# Minibinder replacements against tick Lipocalin-5 1

The target was Lipocalin-5 1 from Rhipicephalus.

Target sequence: MAALLRTTFVRILAFEIFFLLQGLAADHQSKDDVVDAFKAMAAFPYAVALADTDRDGDLDCMAAVRREYSNDPPRAVFDSFMKRPNGEIRKITYHVKPGPTIDSVELTVNDDYDHVSEGRFFFSDYKDCVIMEFPIDNKPMCVMWTLKTMAGDIPAICTEKLQASCEDAVLAYDEDTCGPLGI

Starting binder sequence: VDVKENFENMSVEELKEYLAKIIEEAKEKGSEDIDEVIQTLEGMVAAYSFVNGGEGLEEEREMVEKFKEEN

Folding the sequences together gives this model.
Amino acid sequence: MAALLRTTFVRILAFEIFFLLQGLAADHQSKDDVVDAFKAMAAFPYAVALADTDRDGDLDCMAAVRREYSNDPPRAVFDSFMKRPNGEIRKITYHVKPGPTIDSVELTVNDDYDHVSEGRFFFSDYKDCVIMEFPIDNKPMCVMWTLKTMAGDIPAICTEKLQASCEDAVLAYDEDTCGPLGI
Amino acid sequence: VDVKENFENMSVEELKEYLAKIIEEAKEKGSEDIDEVIQTLEGMVAAYSFVNGGEGLEEEREMVEKFKEEN
């Protein structure tokens, strides 16, 4: 009688622990997982914009270069470079701090420390691409960032997540325009 | 490894010196940082090309490709 009850109790306890472990395993990265913004920025000291939502075409051949990165305290500085339709080369400096969620960041632009904006990360595999939204000229821009060497061979997951996250995104890379810039 | 240089007034010779410095420092650190170093080197050449034009960078591009092939 007593031995049977103790065996049943141990089985119940193990069953509860098993469900807790299943909950932790269910947090495995999936296509709907929350992006760690600082982990994504750590993986890309340099990136090119393969696609964006700039439908009026005033931002071409965009690249981002990481100037500073720290994980403790978390902060980064990125320079974004772009060609305007008139041929002007422009640099925008983004000062990055953590946002209210792991997939968001607070941004200040150039020397305008009084205007804090938000960047949001929609997808990254921390290797091939980053899909995010951030302001350019106070306009939200959705961008897929990738390595230059990947521009002709982007993994299907990156294009699928781009379509899911950035409605009406178009190719930002044009070989005749971007190739001479070394992109 | 981060790109800290301002490219707007940099000569090609200065770019070459900075690339060489980064490559030499990377050879001392081992393989765990190599992919990041390669991306930094590619980023320096690309950012320089954005600001100053991509012509005349054949040696600098070759330096980066050689480092990639060796690692």
């Amino acid at each position: 009688m007593a031995a049977l009850l103790r065996t049943t109790f141990v089985r119940i306890l193990a069953f509860e622990i098993f469900f807790l472990l299943q909950g932790l395993a269910a947090d495995h990265q999936s296509k709907d997982d929350v992006v760690d913004a600082f982990k994504a920025m750590a993986a890309f000291p340099y990136a090119v914009a393969l696609a964006d939502t700039d439908r009026d075409g005033d931002l071409d051949c965009m690249a981002a270069v990481r100037r500073e990165y720290s994980n403790d305290p978390p902060r980064a500085v990125f320079d974004s470079f772009m060609k305007r339709p008139n041929g002007e080369i422009r640099k925008i400096t983004y000062h990055v701090k953590p946002g209210p969620t792991i997939d968001s960041v607070e941004l200040t632009v150039n020397d305008d420390y009084d205007h804090v904006s938000e960047g949001r990360f929609f997808f990254s595999d921390y290797k091939d691409c980053v899909i995010m939204e951030f302001p350019i000229d106070n306009k939200p821009m959705c961008v897929m960032w990738t390595l230059k060497t990947m521009a002709g061979d982007i993994p299907a997951i990156c294009t699928e997540k781009l379509q899911a996250s950035c409605e009406d995104a178009v190719l930002a890379y044009d070989e005749d325009t971007c190739g001479p810039l070394g992109i | 490894v981060d790109v800290k240089e301002n490219f707007e007034n940099m000569s090609v010779e200065e770019l070459k010196e900075y690339l060489a410095k980064i490559i030499e420092e990377a050879k001392e650190k081992g393989s765990e940082d190599i992919d990041e170093v390669i991306q930094t080197l590619e980023g320096m050449v690309a950012a320089y090309s954005f600001v100053n034009g991509g012509e005349g960078l054949e040696e600098e591009r070759e330096m980066v490709e050689k480092f990639k092939e060796e690692n």

All structures and outcomes here are computed predictions, and none was tested by experiment.

## The binder's N-terminal loop and second helix

The predicted binding call for N6Y was a loss. It put a large aromatic ring in place of a small amide in the binder's N-terminal loop. Neither the start nor the mutant docked reliably, so no contact could explain the result.

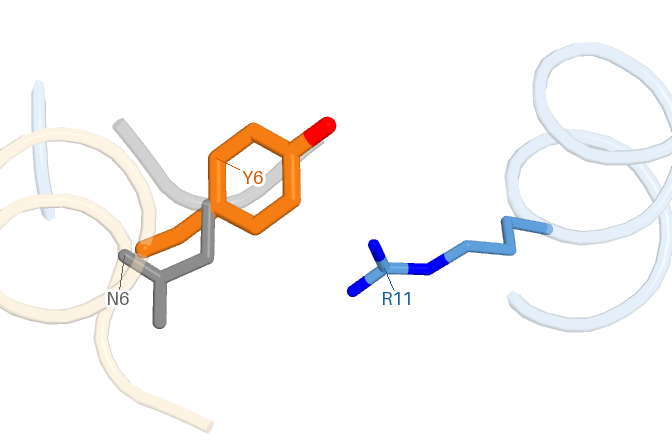
N6Y near target Arg11, with the old binder laid onto the new pose, the old side chain gray, the new one orange and target residues blue. Dashes in these pictures mark polar contacts in a single prediction; the text counts only contacts that most of the models share.

With E36P/S49P/F50Q, recognition of the target was expected to deteriorate. The placement stayed uncertain, but two prolines may have disrupted the backbone hydrogen bonds of the binder's helix 2.

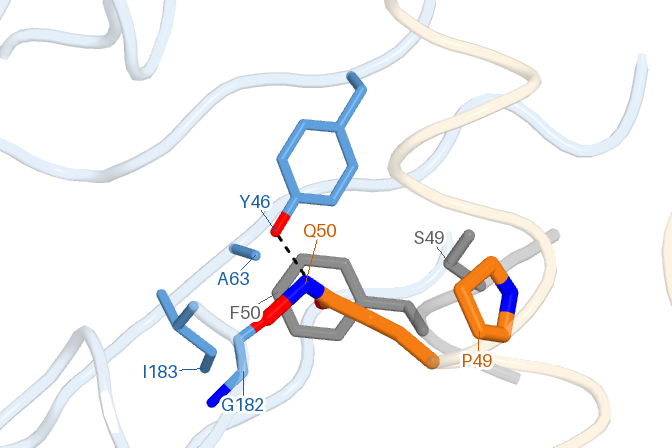
F50Q and S49P near target Tyr46, Ala63, Gly182 and Ile183, with the old binder laid onto the new pose.

In predicted binding, the K4E/Q39V/G54R mutant was about unchanged. It altered the charge at two loop positions and made helix position 39 hydrophobic, without settling on a site. The start remained the best design so far.

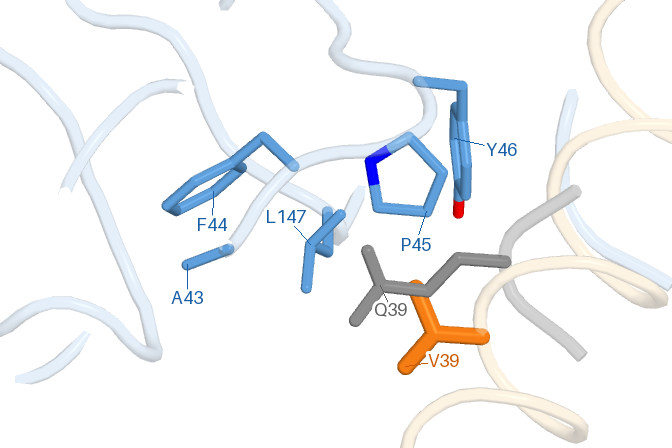
Q39V near target Phe44, Pro45, Tyr46 and Leu147.

The modelled interface of D2H/N6Y/F50I was worse than that of the best design so far. The loop lost an acid and again carried Tyr6, while position 50 became β-branched. No dependable contacts separated these effects.

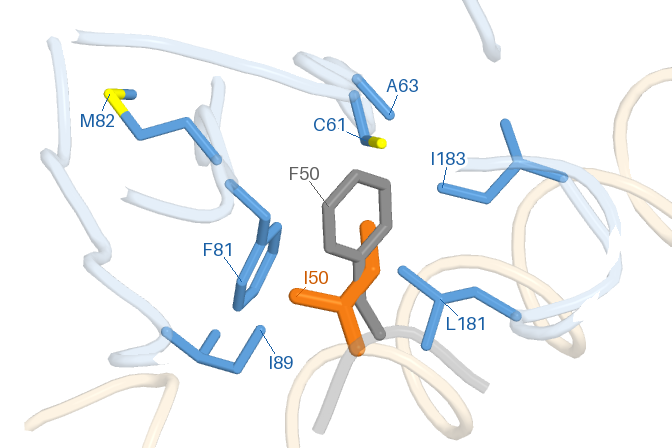
F50I near target Phe81, Met82, Ile89, Leu181 and Ile183.

For E36Y/S49K/F50S, the computed binding call was a loss. Helix 2 gave up an acid, gained a base and had its aromatic ring at position 50 cut back to serine. The binder's position remained unresolved.

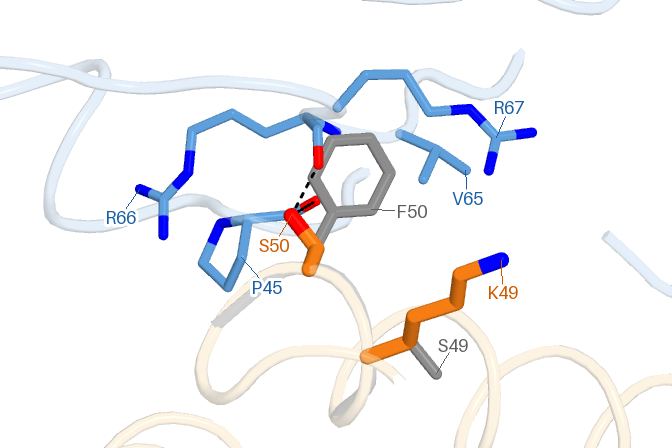
F50S and S49K near target Pro45, Val65, Arg66 and Arg67, with the old binder laid onto the new pose.

Recognition was predicted to deteriorate with E36Y/Q39F/R61F. Three polar side chains in binder helices 2 and 3 became aromatic, but the added hydrophobic surface produced no well-defined complex.

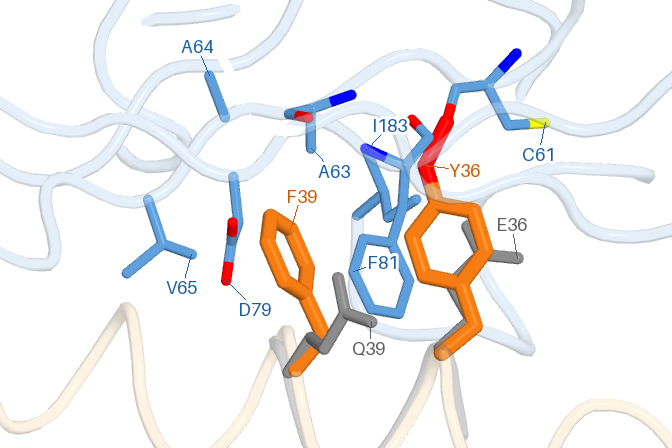
E36Y and Q39F near target Ala63, Val65, Asp79 and Phe81, with the old binder laid onto the new pose.

## Helix 2 and loop positions 5 and 8

The F50S mutant was impaired in predicted binding. This isolated the serine and suggested that hydrophobic bulk at position 50 mattered, although no reliable docking showed why.

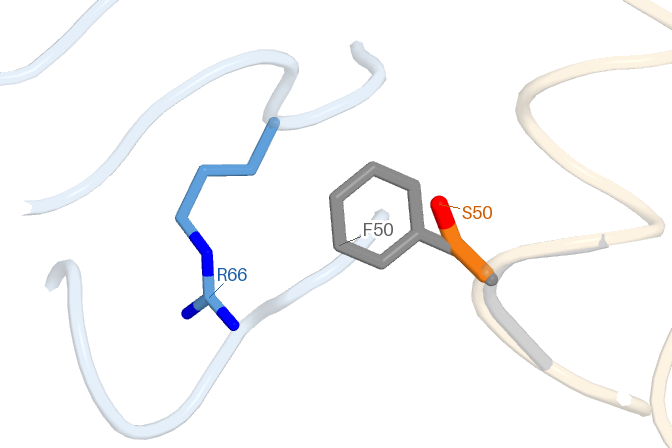
F50S near target Arg66, with the old binder laid onto the new pose.

G43M/A47Q/S49W gave a poorer modelled interface than the best design so far. Three small side chains on helix 2 grew larger. Crowding was a possible cause, but the placement was too uncertain to tell.

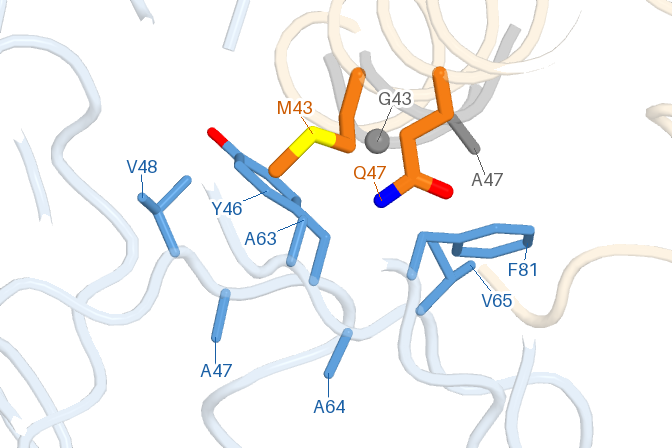
A47Q and G43M near target Tyr46, Ala63, Val65 and Phe81.

The binding prediction for E5S/E36M/E42D came out as a loss. It removed an acid each from the loop and helix 2 and shortened a third, again with no trustworthy contacts to interpret.

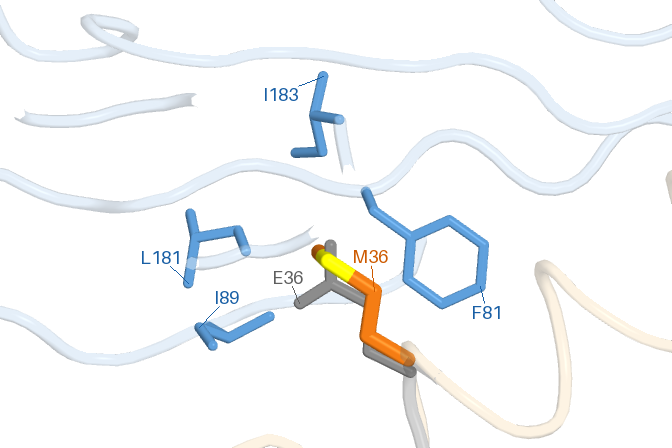
E36M near target Phe81, Ile89, Leu181 and Ile183, with the old binder laid onto the new pose.

With E8Q alone, recognition was expected to worsen. Glutamine kept the shape of this loop glutamate but not its charge, hinting that the charge was useful. The docking remained ambiguous.

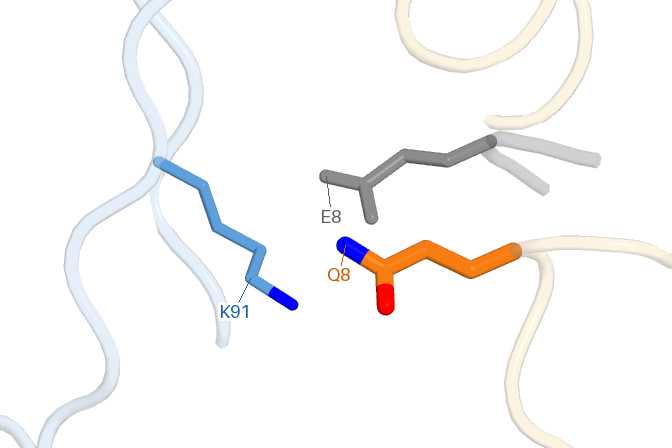
E8Q near target Lys91.

Predicted binding improved in the F50M mutant, and the binder now took up a defined position. Its Met50 nestled against target Phe81, Met82 and Ile89 on the strands, along with Leu181 and Ile183 near the C-terminus. A flexible, unbranched hydrophobic chain probably fitted this patch better than a rigid ring or a small polar group. F50M was carried forward as the best design so far.

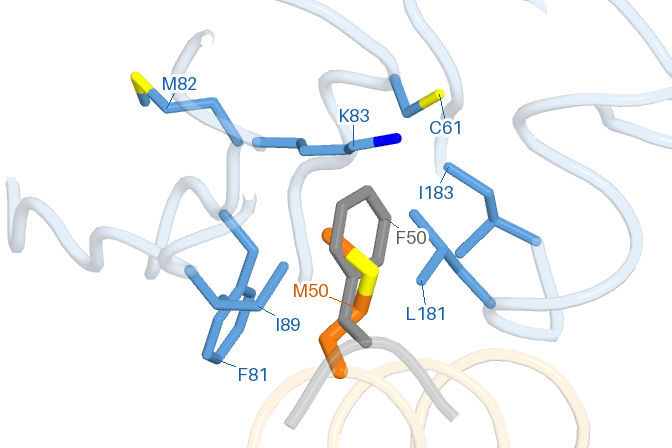
F50M among target Phe81, Met82, Ile89, Leu181 and Ile183.

## Along the target strand from Val65 to Tyr69

The modelled interface of D2F/V3R/E5H was far worse than that of the best design so far. Binder Asp2 had formed a salt bridge with target Arg66, rested against Arg67 and Glu68, and hydrogen-bonded to the backbone of Tyr69. Binder Val3 had lain against target Val65 and paired its backbone with Arg66, while Glu5 grazed Arg67.

The mutant no longer docked reliably. Removing two acids and adding an arginine beside two target arginines plausibly caused repulsion, though no single replacement could be blamed.

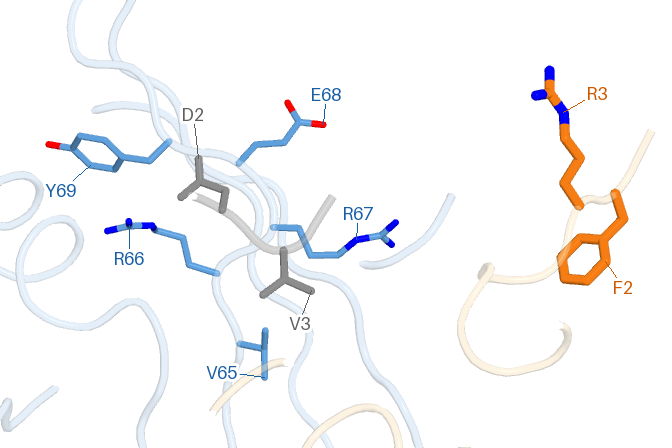
D2F and V3R beside target Val65 to Tyr69, with the mutant laid onto the earlier design's pose.

The computed binding call for V3A/E8K/A46W was a loss, and the defined placement disappeared. Alanine offered less surface to target Val65 than Val3 had. Lysine reversed the charge of binder Glu8, the salt-bridge partner of target Lys91. Tryptophan added bulk where binder Ala46 had fitted against target Tyr46. Any of the three could have contributed.

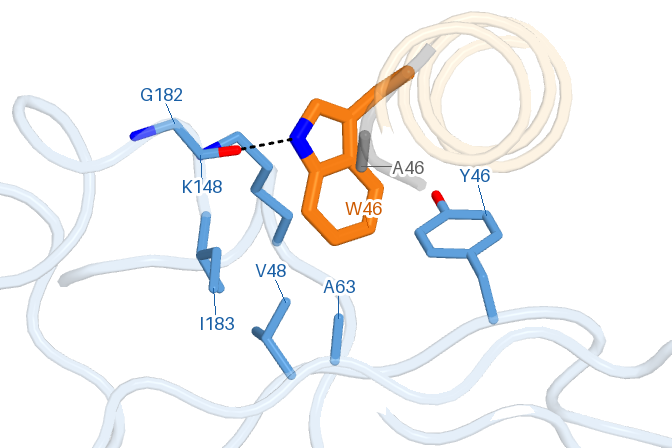
A46W near target Tyr46, Val48, Ala63 and Ile183.

With V3L/R61K/K68R, recognition was predicted to improve greatly. Binder Leu3 lay against target Arg67 and made a backbone hydrogen bond with it, whereas Val3 had engaged Val65 and Arg66. The rest of the loop adjusted too. Binder Phe7 met target Val65, Glu5 settled against Arg67, and Asn6 hydrogen-bonded to Lys91. Binder Asp2 gave up its contacts with both target arginines, and Lys4 lost a hydrogen bond to Arg67.

In helix 3, binder Arg61 had only brushed target Gly182, and neither Lys61 nor Arg68 made a lasting contact. The reseated loop was therefore the likeliest explanation, although V3L was not tried alone. All three replacements joined F50M in the best design so far.

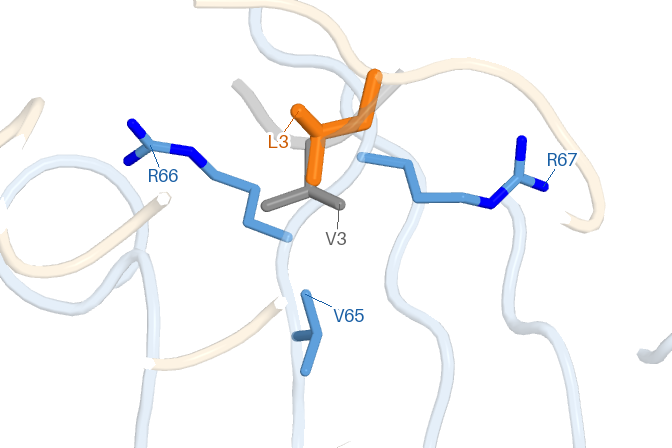
V3L beside target Val65, Arg66 and Arg67.

## Around target Arg66, Arg67 and Lys91

Predicted binding was severely impaired in the E8D/E36W/G43D mutant, which had no dependable docking. Binder Glu8 had touched target Phe81 and formed a salt bridge with Lys91, and aspartate shortened its reach. Tryptophan could not replace the salt bridge from binder Glu36 to target Arg66. Aspartate at position 43 put a charge where glycine had lightly touched target Tyr46 and Val65, a largely nonpolar spot.

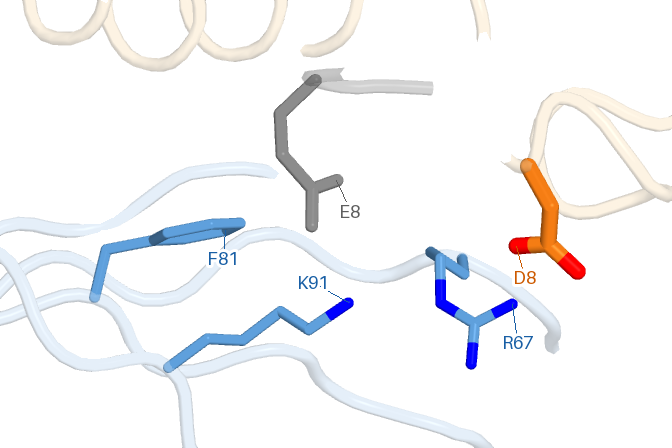
E8D near target Arg67, Phe81 and Lys91, with the mutant laid onto the earlier design's pose.

E5K gave a much poorer modelled interface than the best design so far. Binder Glu5 had rested against target Arg67, but Lys5 scarcely reached it. Binder Phe7 also left target Val65 and Glu8 lost its packing against Lys91, which a new contact between binder Gln39 and target Leu147 did not offset. A positive charge beside Arg67 probably unsettled the wider loop.

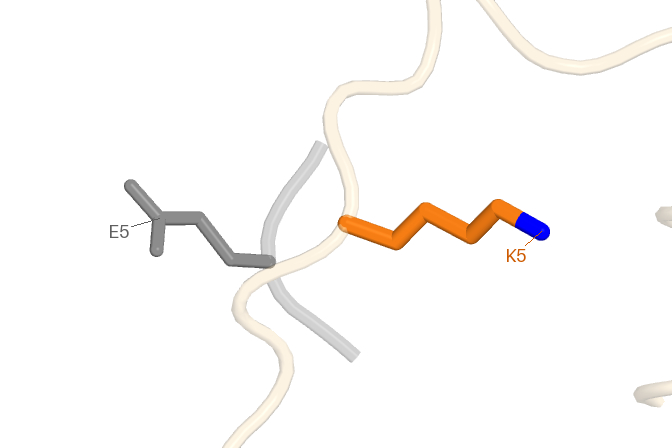
E5K with the old binder laid onto the new pose and no target residue near enough to draw.

The predicted binding call for L3I/E8D/K21D was essentially no change. Binder Ile3 kept the packing and backbone pairing with target Arg67 and added a hydrogen bond to it. Binder Asp8 preserved the Lys91 salt bridge and the Phe81 contact, still close to the like charge of target Asp79. Position 21, in helix 1, stayed off the interface.

Elsewhere, binder Asn6 moved its hydrogen bond from target Lys91 to Arg67, Glu5 traded packing on Arg67 for a backbone hydrogen bond, and Phe7 reached Phe81. The tolerance of Asp8 suggested that E36W or G43D had caused the earlier large loss. None of these replacements was kept.

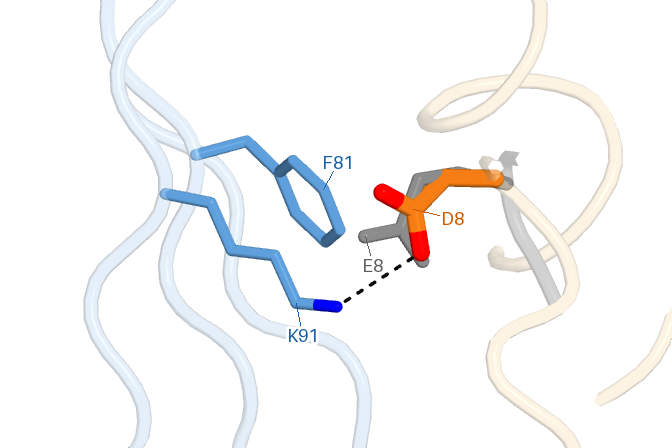
E8D beside target Phe81 and Lys91.

With L3V/E36D/M50F, recognition was expected to deteriorate sharply. Binder Val3 kept backbone bonding to target Arg67 but no longer packed against it, and the loop lost its Glu5–Arg67 packing and its Asn6–Lys91 and Phe7–Val65 contacts. Binder Asp36 still formed the salt bridge with target Arg66. Phe50 reached most of the hydrophobic patch, plus target Ala63, but lost both the packing and the backbone hydrogen bond that Met50 had made with Leu181.

The two reversions seemed likelier causes than the shorter acid, though their effects were not separated. The mutant was set aside.

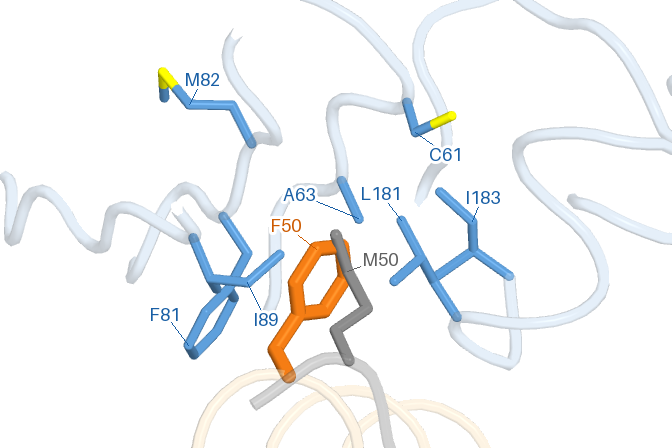
M50F among target Ala63, Phe81, Met82, Ile89, Leu181 and Ile183.

## What the target wants from a binder

The best design overall was V3L/F50M/R61K/K68R, with a confidently modelled interface and far better predicted binding than the start.

Final binder sequence: VDLKENFENMSVEELKEYLAKIIEEAKEKGSEDIDEVIQTLEGMVAAYSMVNGGEGLEEEKEMVEKFREEN

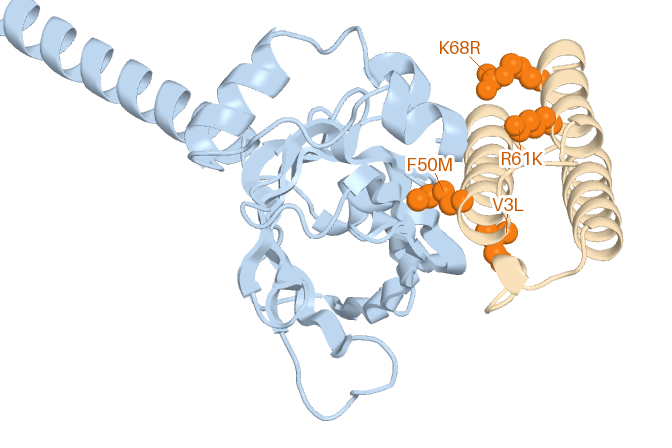
The whole final complex, with the target pale blue, the binder pale orange and the V3L, F50M, R61K and K68R side chains as orange spheres.

The predictions favored a flexible hydrophobic anchor, methionine at binder position 50, in the patch formed by target Phe81, Met82, Ile89, Leu181 and Ile183. Binder Ser49 and Met50 hydrogen-bonded to the backbone of Leu181. Nearby, binder Ala46 fitted against target Tyr46, while Ala47 and Val51 lay against Phe81.

They also favored a loop running along the target strand, with leucine or isoleucine at binder position 3 against Arg67 and Phe7 against Val65 and Arg67. Acids suited the target's basic residues: binder Glu5 beside Arg67, glutamate or aspartate at position 8 for Lys91, and Glu36 for Arg66.

The clearest things to avoid in these predictions were lysine at position 5, loss of the charge at position 8, and serine or phenylalanine at position 50. Prolines in helix 2, and bulky or charged side chains at positions 43, 46 and 47, also accompanied losses, but only in combination with other replacements.